# Nanobody design against an Aerococcus pathogenicity island protein

The target was a pathogenicity island protein from Aerococcus, possibly a single domain of it.

Target sequence: MSNQRLIKNEIANKLKELNHLSFCDIEDIFERFEFDFIKVGTGISFPSNPNVILWTGWNSEATTLLVEVIGEYQLSFKSTEKIVYMVDGKVLPMPLARGFEYPYKTEHWLPTIIVPA

Starting nanobody, numbered sequentially along the chain: QVQLQESGGGTVQPGGSLKLSCSAAPEPGSRILFMGWFRQAPGQEREFVAGIVWSEGSTYYADSVKGRFTISRDNAMNAVYLQMNSVKAEDTAVYYCAARIKYRIGGYPYKELYWGQGTQVTVSS

Structure prediction before any mutation:
Amino acid sequence: MSNQRLIKNEIANKLKELNHLSFCDIEDIFERFEFDFIKVGTGISFPSNPNVILWTGWNSEATTLLVEVIGEYQLSFKSTEKIVYMVDGKVLPMPLARGFEYPYKTEHWLPTIIVPA
Amino acid sequence: QVQLQESGGGTVQPGGSLKLSCSAAPEPGSRILFMGWFRQAPGQEREFVAGIVWSEGSTYYADSVKGRFTISRDNAMNAVYLQMNSVKAEDTAVYYCAARIKYRIGGYPYKELYWGQGTQVTVSS
Repeated sequence: MSNQRLIKNEIANKLKELNHLSFCDIEDIFERFEFDFIKVGTGISFPSNPNVILWTGWNSEATTLLVEVIGEYQLSFKSTEKIVYMVDGKVLPMPLARGFEYPYKTEHWLPTIIVPA
Repeated sequence: QVQLQESGGGTVQPGGSLKLSCSAAPEPGSRILFMGWFRQAPGQEREFVAGIVWSEGSTYYADSVKGRFTISRDNAMNAVYLQMNSVKAEDTAVYYCAARIKYRIGGYPYKELYWGQGTQVTVSS
């Protein structure tokens, strides 16, 4: 099984241990496996709400890998506090979203973690 | 592993001022991501007070301290300072320095959040 299978397994294992993962935590896993995930100018929006930005800077391979692991392990997104990202030094430069479903007209960041559904 | 050296706590009258200091001694090859201050009053959860994102130097404050507290840093000393002005009774708490530090061990990235032992700040007349 390829590097991607190993990465998915590690995401699942870390989620079992910690019960939540931030996007920063997943990036650390990508780095550990030397997986190329970076593409400047990209964004991951909440499905059906394109102005609620969950994260930025991932290439399509990384985004696809996350979508697959979410489906395979029945995971979900949950909003979290900005401090989770602040302590990892990665705060997005946009206004904060109040929730996944609010219909903003400009991009707003919703600090988000991945959790078991 | 990293130890945080805190100082500056004590008793201060309402409306007074106090300055807290904290320094870190990270291992060579490690990187500070964040340093800042949290506090915990009896019967309360530990809450964020102020912090600095280390790569950019951006500062952040809890709403309850905005305009009264100022956080600053000394990059060369790996130190962070909290200037507390116009203190109120509600600022009474144990103040904890915190540092988020990233390492590499055998090429693997690890990160941990380190805490100081805490310093008591008491606001009383």

All structures and effects on binding described here were computed predictions, not measurements.

## Round 1

The binder received tyrosine in place of Phe34 (CDR1), which lay against target Met86 and Val87, and leucine in place of Val53 (CDR2), which touched target Gly89. The variant scored below the starting design. Tyr34 kept the same partners and Leu53 added Met86, but binder Pro109 left target Glu31. Either larger side chain may have fitted poorly.

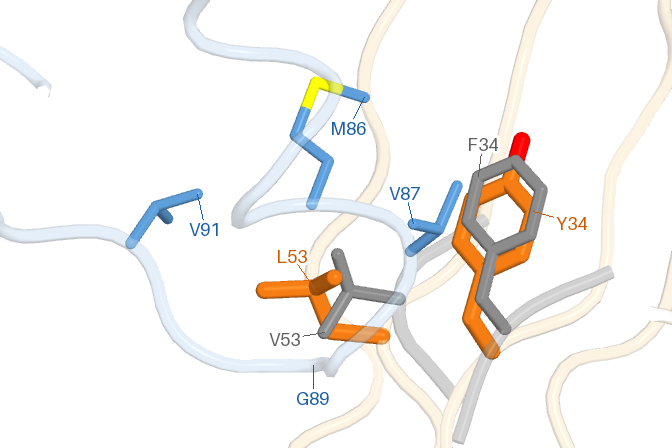
Tyr34 and Leu53 near target Met86, Val87, Gly89 and Val91, with old side chains gray, new ones orange and target residues blue. Each close-up shows one of several predicted models, with close polar atoms joined by dashes; the text goes by what most predictions agree on, which may be fewer bonds.

## Round 2

Aspartate went in place of binder Tyr60, a CDR2 residue resting on target Lys82 and Met86. The swap was predicted to be neutral and was not kept. Asp60 touched only Met86, while binder Phe34 gained target Ile83 and binder Phe48 lost Met86. A negative charge near Lys82 may have offset the lost packing.

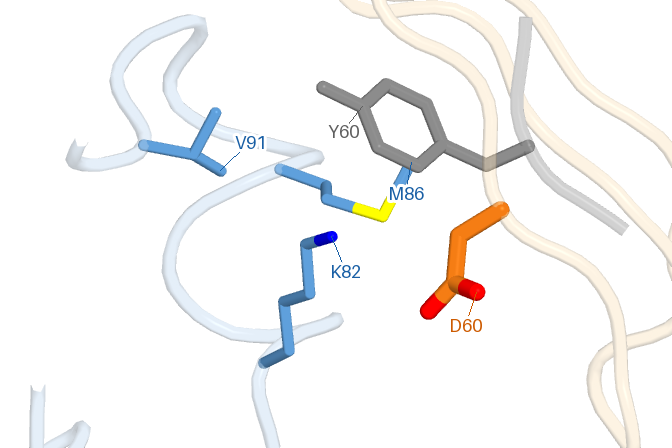
Aspartate in place of Tyr60, with target Lys82, Met86 and Val91.

## Round 3

In CDR3, glutamate was tried in place of Tyr108, which leaned on target Arg32. Predicted affinity rose, and this became the working design. Glu108 still packed against Arg32 and added a salt bridge to it, which probably outweighed the packing lost by binder Pro109 and Lys111.

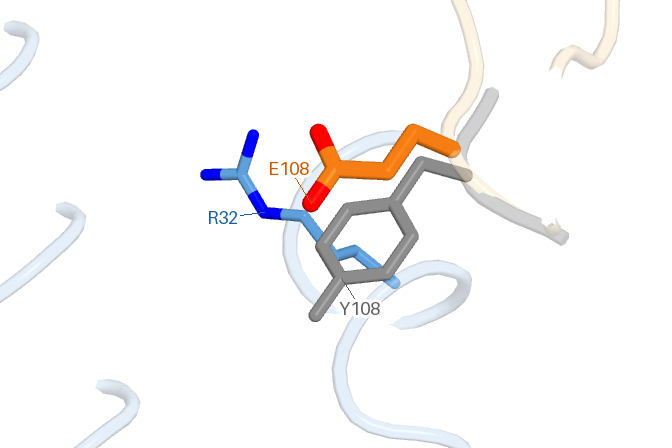
Glutamate in place of Tyr108, beside target Arg32.

## Round 4

Arginine was put in place of binder Tyr60, which now touched target Lys82, Met86 and Val91. The variant was expected to be a much weaker binder. It could not be placed reliably on the target, perhaps because Lys82 repelled the added positive charge.

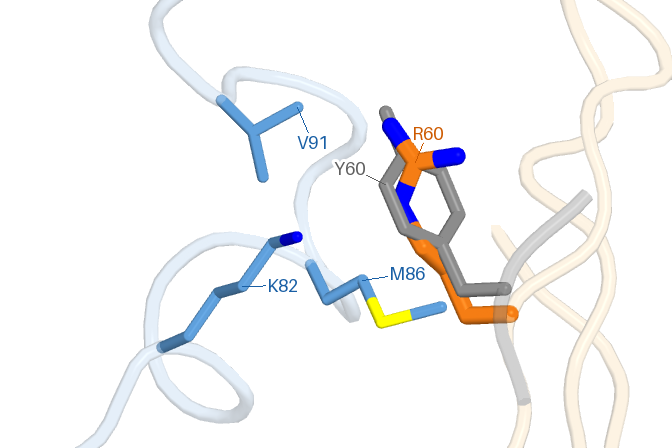
Arginine in place of Tyr60, with target Lys82, Met86 and Val91.

## Round 5

Next came glutamine in place of binder Tyr60, against the same three target residues. This swap was predicted to be deleterious. Gln60 reached only Met86, and binder Phe48 lost that residue. Glutamine seemingly gave up the ring's packing without offering a compensating charge.

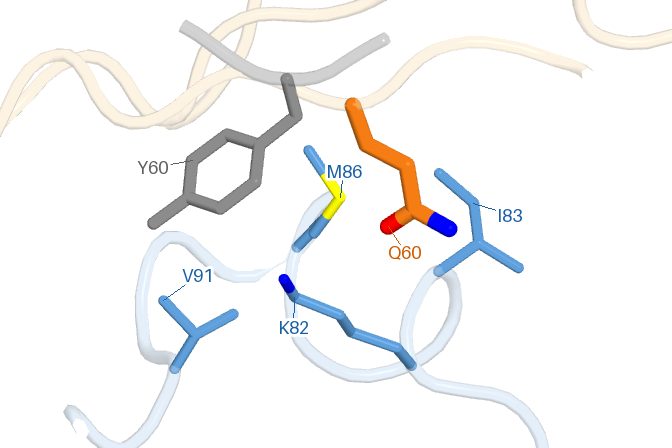
Glutamine in place of Tyr60, with target Lys82, Ile83, Met86 and Val91.

## Round 6

The binder took tyrosine in place of Phe34, on target Met86 and Val87, and threonine in place of Ser55, which grazed target Gly89 from CDR2. The pair scored below the working design. Unchanged contacts left this unexplained, although Tyr34, shared with round 1, may have brought an unwelcome hydroxyl to a nonpolar patch.

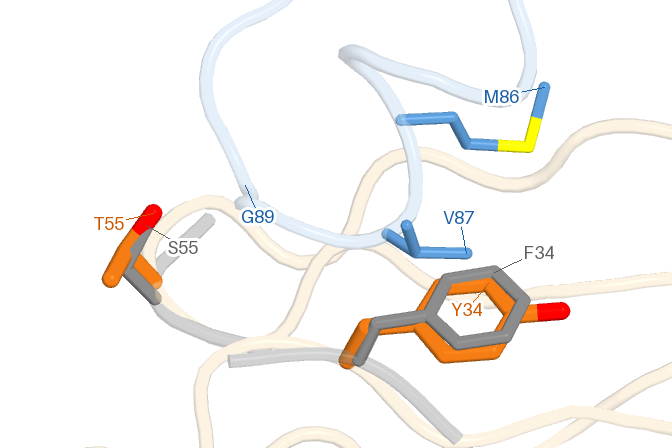
Tyr34 and Thr55, with target Met86, Val87 and Gly89.

## Round 7

CDR3 received tyrosine in place of Arg104, which paired with target Glu31, and glutamate in place of Pro109, which rested on target Asp28 and Arg32. Predicted affinity fell sharply. Tyr104 found no lasting partner, and Glu109 sat close to the acidic Asp28 and Glu31. The lost salt bridge and the new repulsion could both have contributed.

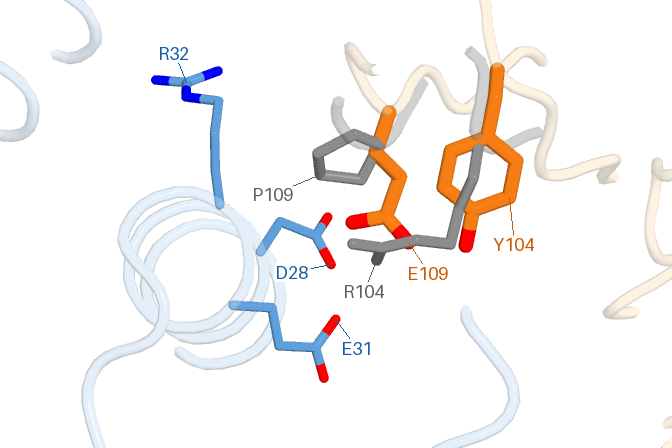
Tyr104 and Glu109, with target Asp28, Glu31 and Arg32.

## Round 8

Methionine was tried in place of binder Tyr60, the neighbor of target Lys82, Met86 and Val91. It was predicted to bind worse. Met60 held Lys82 and Met86 but not Val91, and binder Phe48 again lost Met86. A flexible nonpolar chain apparently could not stand in for the ring.

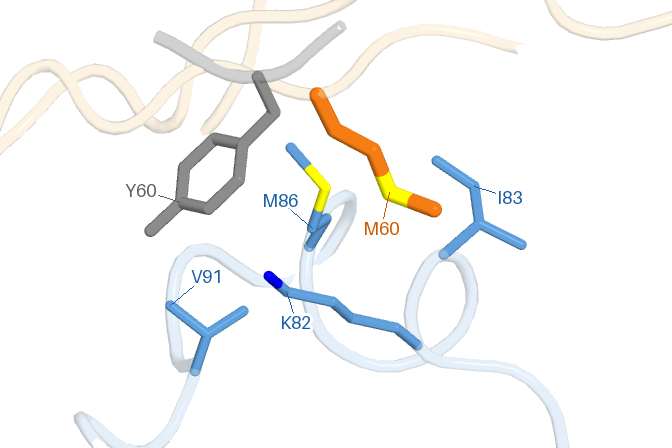
Methionine in place of Tyr60, with target Lys82, Ile83, Met86 and Val91.

## Round 9

Histidine went in place of Arg100 and arginine in place of Lys102, both in CDR3. Arg100 had touched target Val87 and paired with Asp88, while Lys102 had bridged target Asp28 and Glu31. The result scored below the working design. Arg102 kept those bridges, but binder Arg104 lost Glu31. His100 hydrogen-bonded to Asp88 and the Val87 backbone, possibly a poor exchange for a salt bridge.

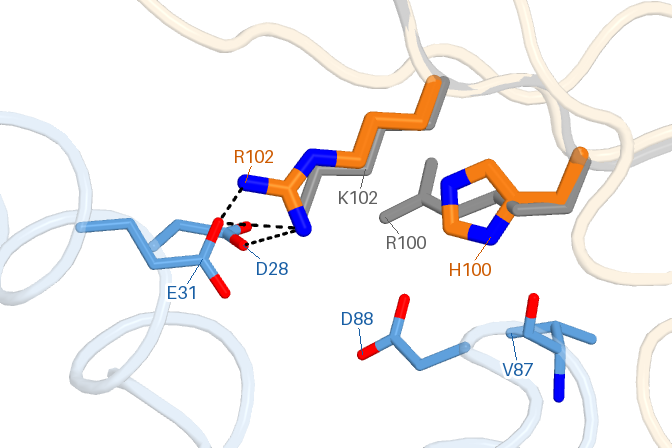
His100 and Arg102, with target Asp28, Glu31, Val87 and Asp88.

## Round 10

CDR1 took phenylalanine in place of Leu33, which lay against target Asp88. A weaker binder was expected from this swap. Phe33 gained no new partner, and binder Lys102 lost its salt bridge to target Glu31, suggesting that the extra bulk disturbed CDR3.

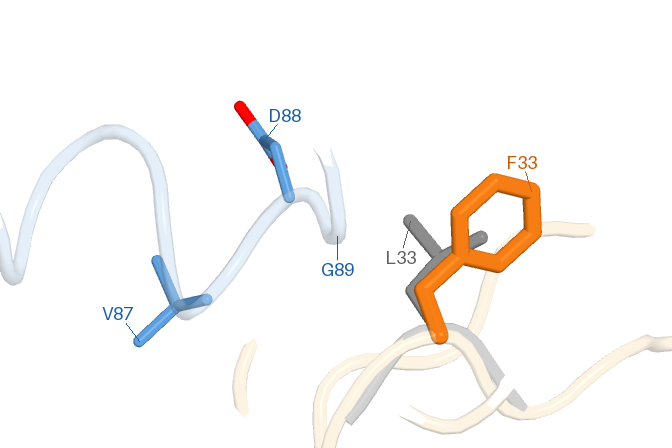
Phenylalanine in place of Leu33, with target Val87, Asp88 and Gly89.

## Round 11

The binder received leucine in place of Phe34, on target Met86 and Val87, and aspartate in place of Glu56, a CDR2 residue with no consistent target contact. Together they scored far below the working design. No dependable complex emerged, and this round alone could not separate the two swaps.

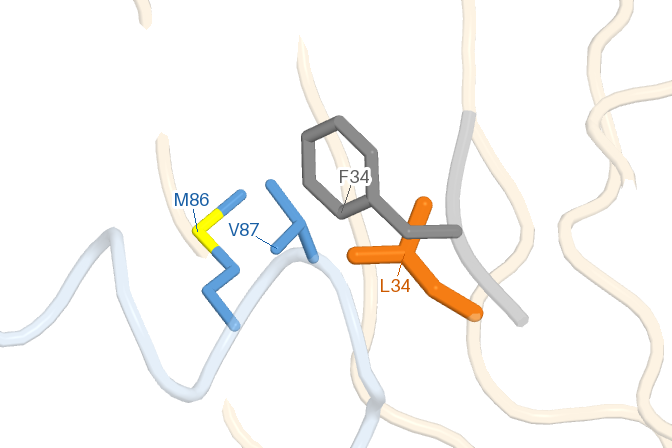
Leucine in place of Phe34, with target Met86 and Val87.

## Round 12

Leucine in place of binder Phe34, against target Met86 and Val87, was then tested alone. It was predicted to be strongly deleterious. The binding position was again uncertain, so this swap was enough to account for round 11. The patch probably needed a broad, flat ring as well as hydrophobicity.

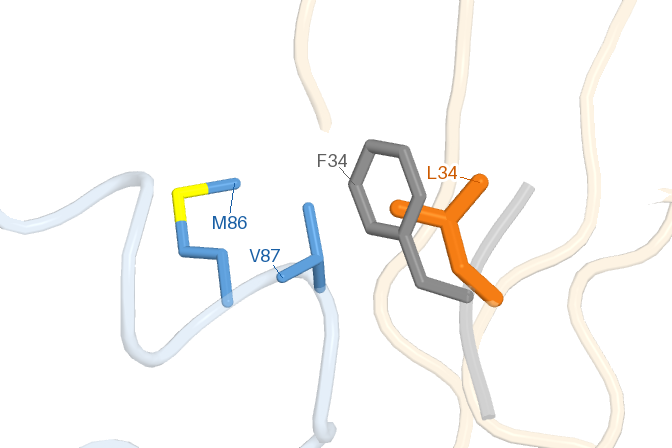
The single swap to Leu34, with target Met86 and Val87.

## Round 13

Threonine went in place of binder Val53, next to target Gly89, and arginine in place of binder Glu108, the partner of target Arg32. Predicted affinity fell. Thr53 kept Gly89 and added Met86, while Arg108 put a positive charge beside Arg32, and binder Lys102 lost target Asp28. Repulsion was a plausible cause, though threonine may have contributed.

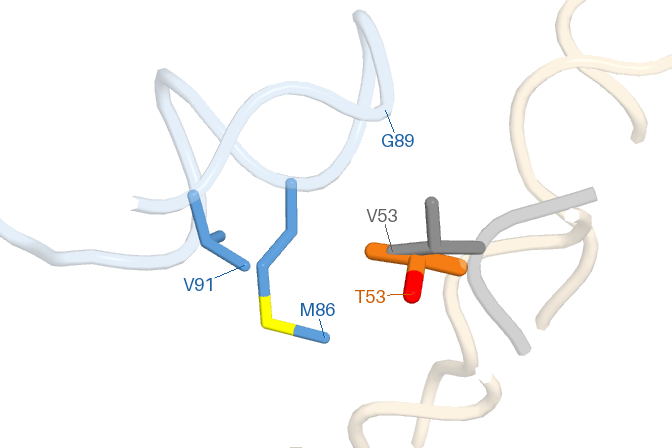
Threonine in place of Val53, with target Met86, Gly89 and Val91.

## Round 14

The binder took alanine in place of Phe34, on target Met86 and Val87, and glutamine in place of Lys111, which bridged target Asp25, Asp28 and Asp88 from CDR3. The variant was predicted to bind far worse. It had no trustworthy position on the target. Losing the ring may have sufficed, so the cost of neutralizing Lys111 remained unknown.

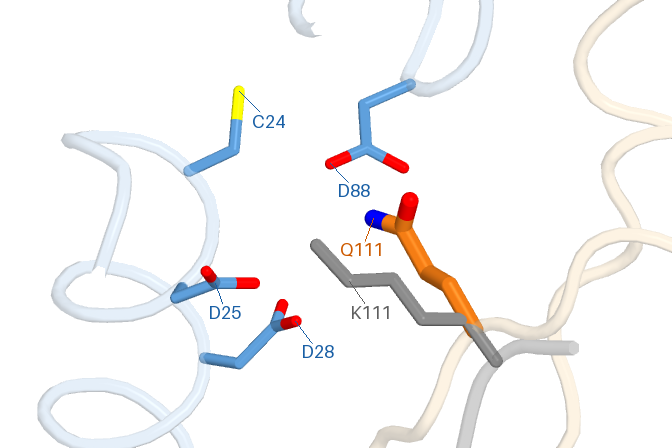
Glutamine in place of Lys111, laid onto the earlier design's pose, with target Cys24, Asp25, Asp28 and Asp88.

## Round 15

Aspartate in place of binder Tyr60 was combined with lysine in place of binder Arg100. On the target, Tyr60 had touched Lys82, Met86 and Val91, and Arg100 had touched Val87 and paired with Asp88. The combination was predicted to be beneficial and became the working design.

Lys100 preserved arginine's contacts, while Asp60 touched only Met86. Binder Phe34, Val53 and Pro109 gained packing, although Phe48 lost Met86 and Lys102 and Lys111 each gave up a salt bridge. The smaller side chains may have let the surfaces settle together. Asp60 had been neutral before Glu108 was present, and Lys100 was never tested alone, so neither could take sole credit.

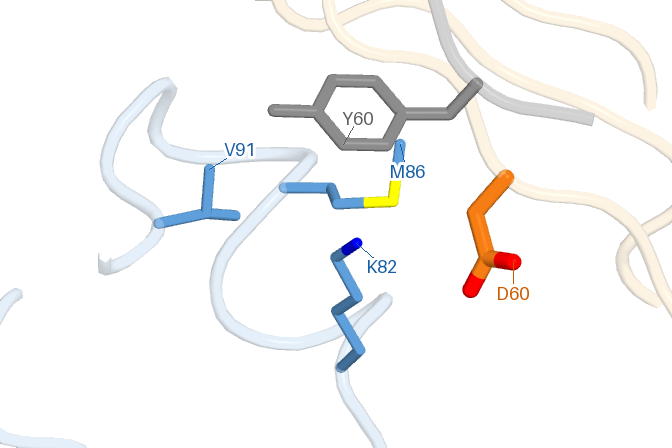
Aspartate in place of Tyr60, with target Lys82, Met86 and Val91.

## Round 16

Histidine was put in place of binder Pro109, which now rested on target Glu31. It scored below the working design. His109 made no stable contact, and binder Arg104 lost its bridge to Glu31. Proline's rigidity may have held CDR3 in shape.

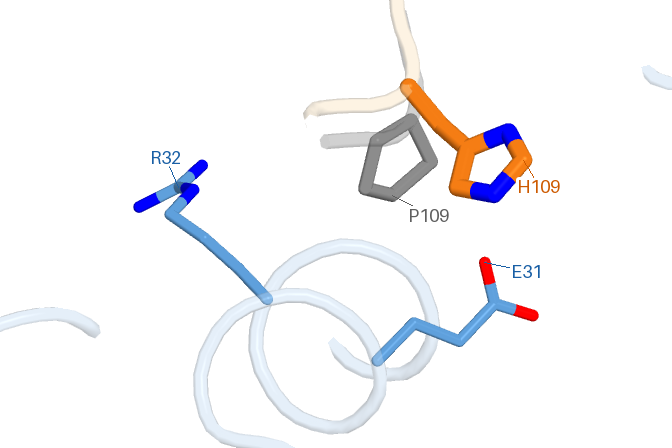
Histidine in place of Pro109, with target Glu31 and Arg32.

## Round 17

The binder received arginine in place of Phe34, now on target Ile83, Met86 and Val87, and isoleucine in place of Lys100, which touched Val87 and paired with Asp88. Predicted affinity fell steeply. No convincing complex formed, plausibly because a charge faced the nonpolar patch while Asp88 lost a charged partner.

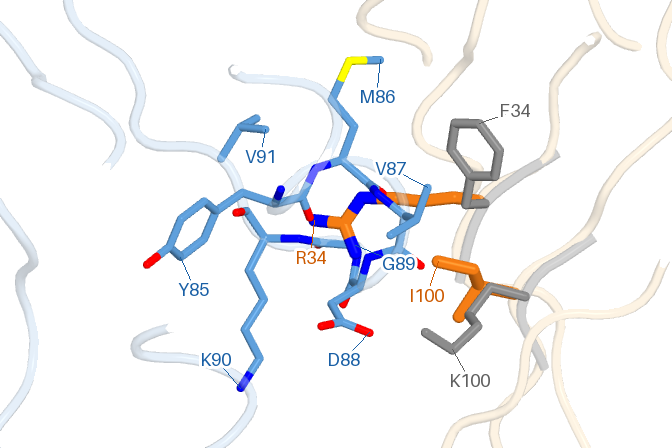
Arg34 and Ile100, laid onto the earlier design's pose, with target residues Tyr85 through Val91.

## The final design

The best design came from round 15, carrying Asp60, Lys100 and Glu108. It scored far above the start, and its modelled interface was moderately confident.

Final sequence: QVQLQESGGGTVQPGGSLKLSCSAAPEPGSRILFMGWFRQAPGQEREFVAGIVWSEGSTDYADSVKGRFTISRDNAMNAVYLQMNSVKAEDTAVYYCAAKIKYRIGGEPYKELYWGQGTQVTVSS

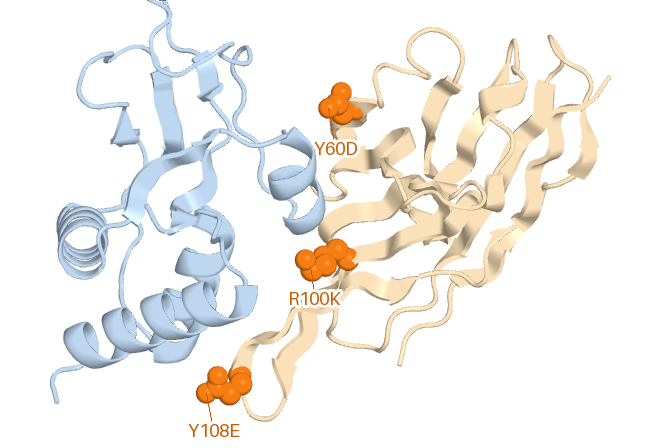
The final complex, with the target pale blue, the binder pale orange and side chains that differ from the start as orange spheres.

## What the predictions favored

The target's nonpolar helical patch of Ile83, Met86 and Val87 favored phenylalanine at binder position 34, flanked by Phe48 and Val53. Every variant that replaced Phe34 scored lower, although only leucine was tested alone. Beside target Asp88, binder Leu33 was preferred to a bulkier ring.

The target's acidic Asp28, Glu31 and Asp88 favored positive CDR3 side chains, supplied by Lys100, Lys102, Arg104 and Lys111, with proline retained at 109. Variants that removed these charges scored lower, though always alongside another swap.

Near the target's basic residues, the predictions favored acids. Glutamate at binder position 108 helped beside Arg32, though that contact did not feature in the final model. Position 60, near Lys82, suited tyrosine or aspartate over glutamine, methionine and especially arginine. Overall, the predictions argued against losing the Phe34 ring, replacing Pro109 or bringing like charges together.